The target is the YcgL domain-containing protein PP_4590.

Target sequence: MKRICSIYKSPRKNEMYLYVLKADGLERVPEGLLPFFGTPVHAFDLVLTPERKLAREDITKVLENLESQGYHLQMPPLEDEYIEHLPEELLRRNDPV

Starting minibinder: SPLLEAQRFDLAIKDVIAAAREVRRREGSVTRSQVYDITERVIEERGGDPILKHNFKILHAIAVEVKAQ

Here is the predicted structure of the unmutated complex.
């Protein structure tokens, strides 16, 4: 299945991108996302298919999010960002059962 | 409806941010773990909304970032 997508770059965070269906534009993007992302800067349009290879994203996840909620947020792949889940894991290990 | 899904997200993030800011006001700081617990609580209070659960990382990241503002 083919989807024409618009891809926006975040002015606030390197390597953060917002995918939307071109037909919808930003209509399905929660307003609460925008202070975090910043004013979206249109980068380019792209035809997405299940066979498309993306450098740091799973095309299946991107297409599923576009179908289900109308946007996909690509988060930066920083190792320090993933440490946020270490505190979560440690807290859960220490929780009484 | 797509607009209703975004509205539910927007309401949830307002609640998470408000709770995180209250913790910061009362205690002088708020940690990523505290924001995590707040995000979980807000989602559970909203009946475990699948849209919110699916976007947990985004909700948490927004609240962590915006609380500093």
């Amino acid at each position: 299945m083919k989807r024409i997508c618009s891809i926006y770059k975040s002015p606030r965070k390197n390597e953060m991108y917002l995918y939307v269906l071109k037909a919808d534009g930003l209509e399905r993007v929660p307003e609460g996302l925008l202070p975090f992302f910043g004013t979206p800067v249109h980068a380019f349009d792209l035809v997405l298919t299940p066979e498309r290879k993306l450098a740091r994203e799973d095309i299946t996840k991107v297409l599923e999010n576009l179908e289900s909620q109308g946007y996909h947020l690509q988060m930066p792949p920083l190792e320090d960002e993933y440490i946020e889940h270490l505190p979560e894991e440690l807290l859960r290990r220490n929780d009484p059962v | 409806s797509p607009l209703l899904e975004a509205q539910r997200f927007d309401l949830a993030i307002k609640d998470v941010i408000a709770a995180a800011r209250e913790v910061r006001r009362r205690e002088g700081s708020v940690t990523r773990s505290q924001v995590y617990d707040i995000t979980e609580r807000v989602i559970e209070e909203r009946g475990g909304d699948p849209i919110l659960k699916h976007n947990f990382k985004i909700l948490h990241a927004i609240a962590v970032e915006v609380k500093a503002q």

Every structure and binding outcome here is a computed prediction, with no measurement behind it.

Round 1 tries N55S in the binder's third helix, where Asn55 hydrogen-bonds to the target's Gln69. With N55S in place, the binder is predicted to underperform the starting design, which remains the incumbent. The variant has no reliably modelled binding position, perhaps because serine is too short to reach Gln69.

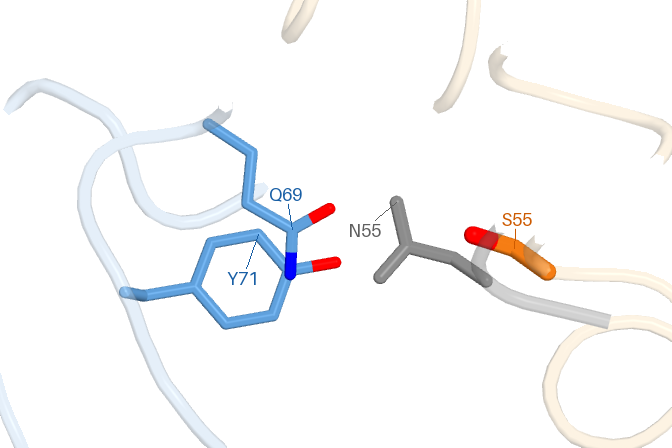
N55S beside target Gln69 and Tyr71, with the old side chain in gray, the new one in orange and target residues in blue. Dashes in these pictures mark polar contacts in a single prediction; a bond that most other predictions lack is treated as absent in the text.

Round 2 makes I13L in the first helix, where Ile13 only grazes the target's Gly32. For predicted binding, I13L is highly beneficial, and the variant becomes the incumbent. Leu13 rests against Gly32. Glycine leaves its backbone accessible, and leucine, which branches farther out than isoleucine, probably fits that surface more closely.

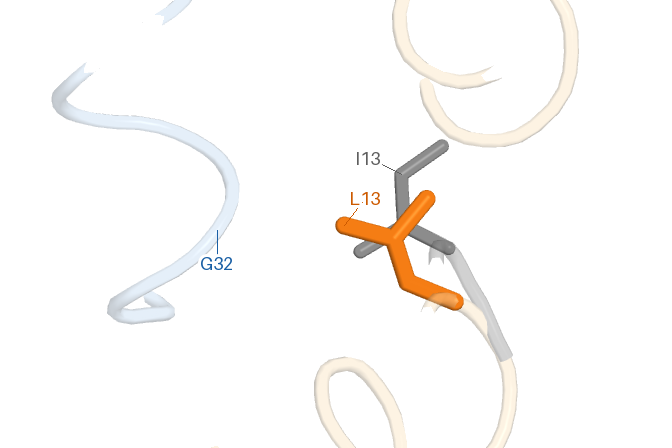
I13L beside target Gly32.

Round 3 tests F9L, also in the first helix, where Phe9 lies against the target's Pro30. Once leucine is substituted, the binder is expected to bind far more loosely, so Phe9 stays. No dependable complex emerges. Aromatic rings often sit well on proline and leucine may fit awkwardly here, though the contacts do not establish the cause.

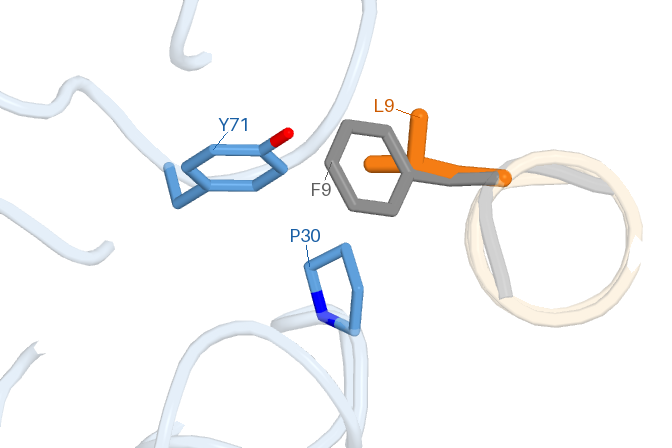
F9L laid onto the incumbent's pose, with target Pro30 and Tyr71.

Round 4 brings E65K to the third helix. Glu65 forms salt bridges with the target's Arg12 and Lys13 and leans on its Phe36. With E65K, the modelled binder holds the target much less firmly, and Glu65 is kept. The variant cannot be placed with confidence, probably because lysine turns attraction to those positive residues into repulsion.

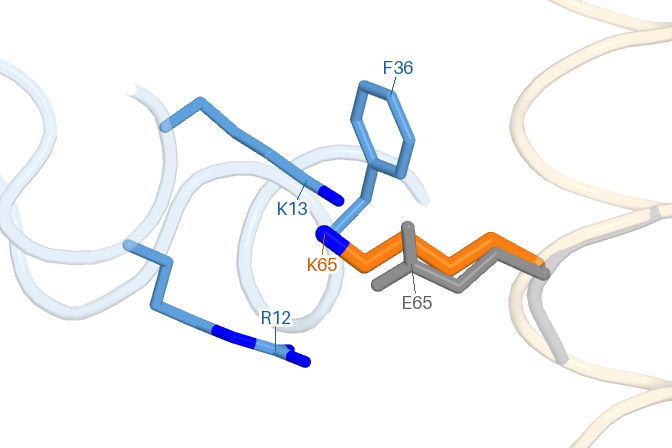
E65K laid onto the incumbent's pose, with target Arg12, Lys13 and Phe36.

Round 5 tries V64A in the third helix, where Val64 touches the target's Val97. The variant is predicted to be about as able to bind as the incumbent, which stays. Ala64 makes no lasting contact with the target, suggesting that this small hydrophobic contact is dispensable.

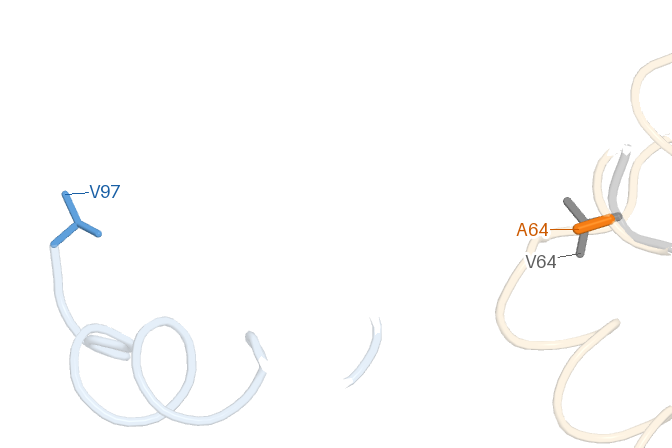
V64A beside target Val97.

Round 6 places V30W in the loop before the second helix, where Val30 shares a backbone-to-backbone hydrogen bond with the target's Val97. V30W leaves the computed hold roughly as it was and is not carried forward. Trp30 keeps the bond and adds packing against Val97. A backbone bond needs no particular side chain, which may explain the tolerance.

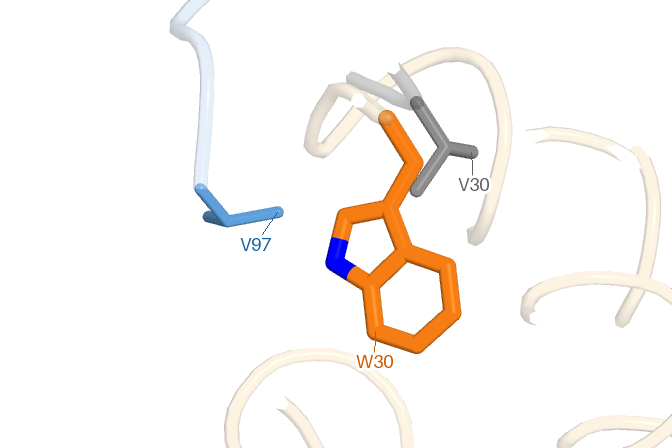
V30W beside target Val97.

Round 7 makes D10Q in the first helix. Asp10 nestles against the target's Pro30 and Glu31 and hydrogen-bonds to the backbone of Glu31 and Gly32, with its negative charge close to that of Glu31. With D10Q in place, the binder appears in the prediction to fall far short of the incumbent, so Asp10 stays. No trustworthy bound arrangement is found. A short carboxylate suits backbone NH groups, and that fit probably outweighs any repulsion that the longer, neutral glutamine would relieve.

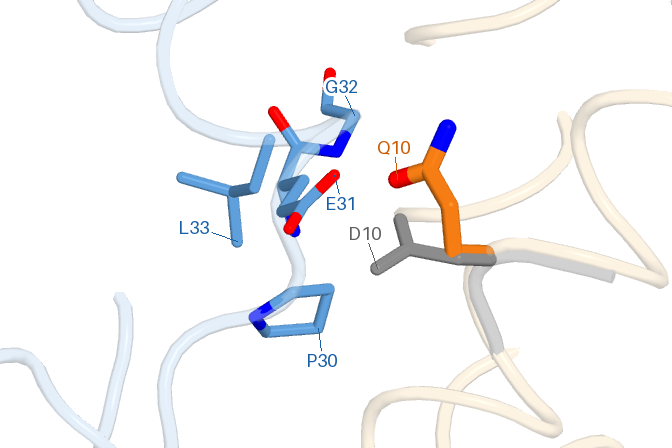
D10Q laid onto the incumbent's pose, with target Pro30, Glu31, Gly32 and Leu33.

Round 8 tests H54N in the third helix, where His54 hydrogen-bonds to the target's Asn65. For modelled binding, H54N is beneficial, and it joins I13L in the incumbent. Asn54 keeps the bond to Asn65 and also bonds to the target's Lys61 and Gln69. Its compact amide can both donate and accept hydrogen bonds, and seems to fit this polar patch better than the histidine ring.

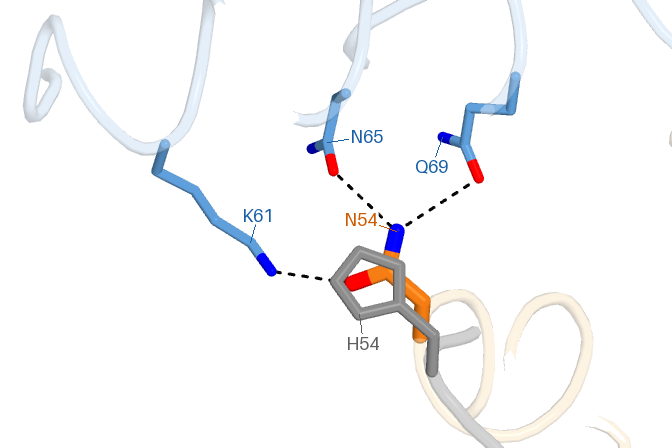
H54N among target Lys61, Asn65 and Gln69.

Round 9 tries I62T in the third helix, where Ile62 sits against the target's Leu33 and Phe36. Once threonine takes over, the binder is predicted to bind much more loosely, and Ile62 is retained. The variant's placement is uncertain. Threonine probably covers less of this hydrophobic patch while bringing in a hydroxyl that has no good partner.

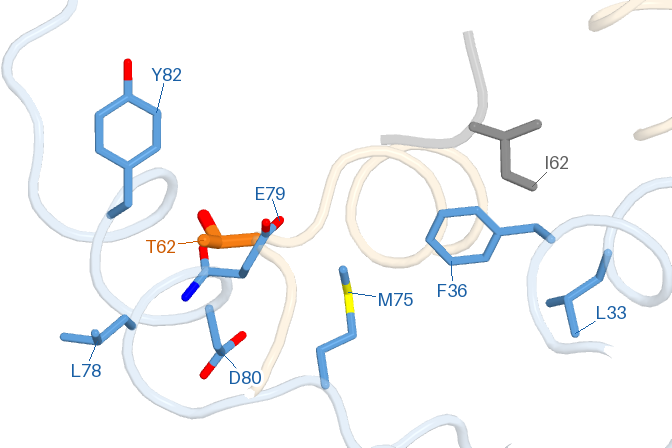
I62T laid onto the incumbent's pose, with target residues including Leu33, Phe36 and Met75.

Round 10 makes A68S near the end of the third helix, where Ala68 has no consistent contact with the target. With A68S, the binder is expected to hold on about as firmly, so the incumbent stands. Ser68 just brushes the target's Val97. Elsewhere, binder Pro2 meets target Arg28 and binder Lys67 meets Val97, while binder Glu5 loses its salt bridge to Arg28 and binder Arg32 nears the like-charged target Arg93. These shifts may be minor or may cancel out.

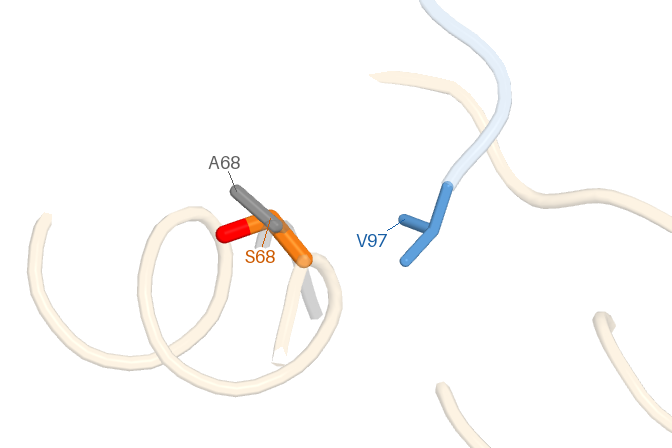
A68S beside target Val97.

Round 11 tests K57N in the third helix. Lys57 forms a salt bridge with the target's Asp80 and lies along its Ile83. The K57N variant is computed to be about equally able to bind and is not kept. Asn57 gives up those contacts and only skims the target's Leu91. Meanwhile, binder Val30, Thr31 and Ser33 gain contacts with target Val97, Asn94 and Arg92, respectively. Either these compensate or the salt bridge may contribute little.

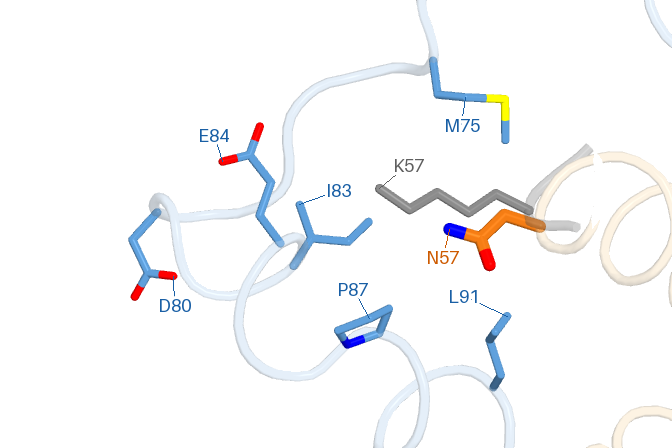
K57N with target residues including Asp80, Ile83 and Leu91.

Round 12 brings A61L to the third helix, where Ala61 touches the target's Phe36. A61L leaves the predicted hold much as it was, and Ala61 stays. Leu61 reaches the target's Ile83 as well as Phe36, while binder Val30 gains its backbone bond to target Val97 and binder Arg32 pairs with target Asp95. There seems to be room for extra bulk here, but little reward for it.

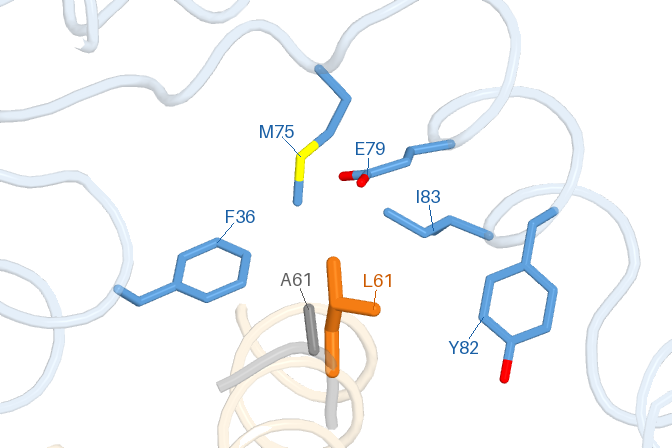
A61L with target residues including Phe36 and Ile83.

Round 13 tries K57M, again replacing the lysine that contacts the target's Asp80 and Ile83. With K57M in place, the binder is predicted to underperform the incumbent by a wide margin, so Lys57 remains. No convincing complex is modelled. Losing the salt bridge cannot be the whole explanation, since asparagine loses it too. The position may prefer a polar side chain near Asp80.

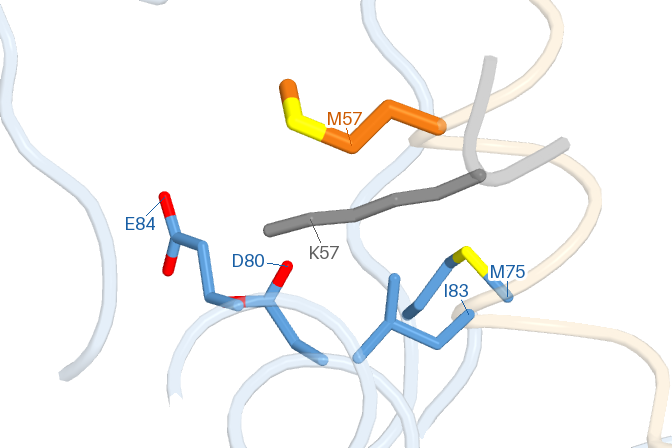
K57M laid onto the incumbent's pose, with target Met75, Asp80, Ile83 and Glu84.

Round 14 makes F9V, revisiting the ring that lies on the target's Pro30. For computed binding, F9V is about neutral, and the incumbent keeps Phe9. Val9 still contacts Pro30, and binder Thr31, Arg32 and Tyr36 gain packing against target Asn94, Val97 and Arg92, respectively. An aromatic ring therefore seems unnecessary. The contacts do not explain why leucine, tried on an earlier incumbent, fares so much worse.

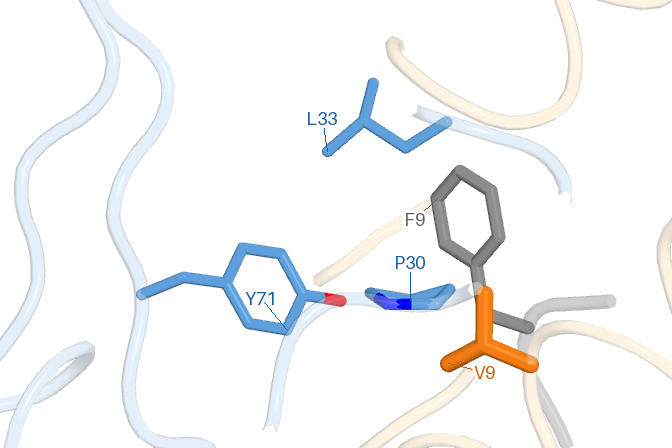
F9V with target Pro30, Leu33 and Tyr71.

Round 15 tests E5P near the start of the first helix, where Glu5 forms a salt bridge with the target's Arg28 and touches its Gln69. Once proline is in place, the binder is predicted to bind more tightly, and E5P enters the incumbent. Pro5 keeps the Gln69 contact without the salt bridge. Binder Val30 gains its backbone bond to target Val97, and binder Thr31 both hydrogen-bonds to and rests against target Asn94. Proline is often accommodated in a helix's first turn and may steady it, though any link to those distant contacts is uncertain.

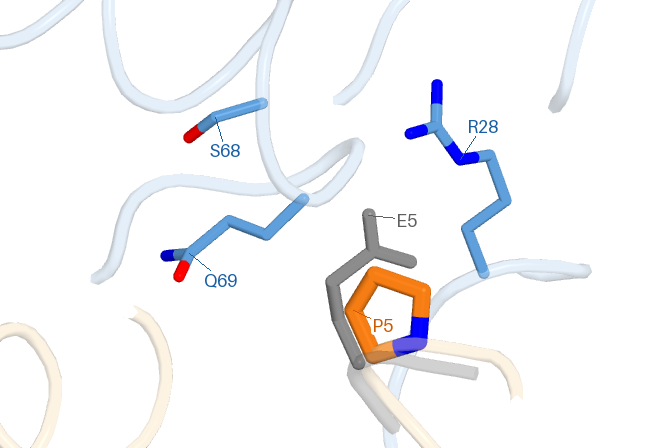
E5P with target Arg28, Ser68 and Gln69.

Round 16 tries K67A in the third helix, where Lys67 leans on the target's Val97. With K67A, the modelled binder holds the target about as firmly, and the incumbent is unchanged. Ala67 has no persistent contact with the target. As at position 64, this packing against Val97 appears to count for little.

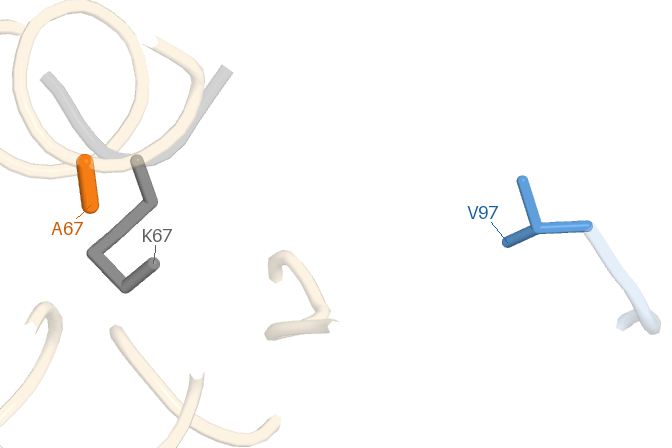
K67A beside target Val97.

Round 17 makes A6L in the first helix, where Ala6 touches the target's Pro30. A6L leaves the expected hold about where it was and is not adopted. Leu6 spreads across the target's Arg28, Val29 and Pro30, but the added contact may be too exposed to contribute much.

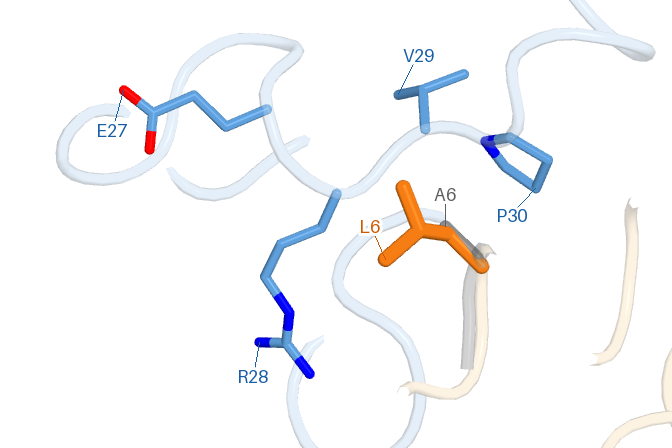
A6L with target Glu27, Arg28, Val29 and Pro30.

The best design overall is E5P+I13L+H54N, which is predicted to bind far better than the starting minibinder.

Its sequence: SPLLPAQRFDLALKDVIAAAREVRRREGSVTRSQVYDITERVIEERGGDPILKNNFKILHAIAVEVKAQ

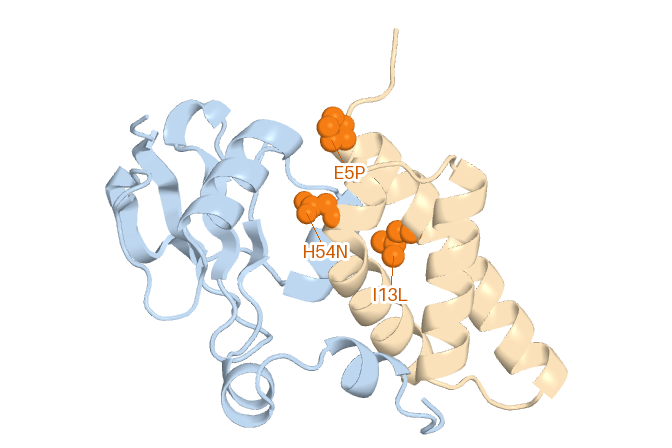
The whole final complex, with the target in pale blue, the binder in pale orange and the E5P+I13L+H54N side chains as orange spheres.

For this target, the predictions favor a first helix that fits closely against the target's Pro30 to Gly32. On the binder, that means aspartate at 10 for hydrogen bonds to the target backbone, leucine at 13 for packing, and phenylalanine or valine at 9. Proline is preferred to glutamate at 5, even at the cost of a salt bridge.

Along the third helix, they favor asparagines at 54 and 55 facing the polar patch around target Gln69, hydrophobic isoleucine at 62 against target Leu33 and Phe36, and negatively charged glutamate at 65 beside target Arg12 and Lys13. Position 57 accepts lysine or asparagine, both polar. The binder's second helix adds salt bridges, from Asp37 and Glu40 to target Arg92 and from Arg32 to target Asp95, though no replacement tests their worth.

The replacements to avoid, by these predictions, are N55S and especially F9L, D10Q, K57M, I62T and E65K. Extra bulk at binder positions 6, 30 or 61 brings no clear gain, and trimming 64 or 67 individually brings no clear loss. Matching shape, charge and hydrogen bonding at the sensitive positions appears to matter more than simply touching more of the target.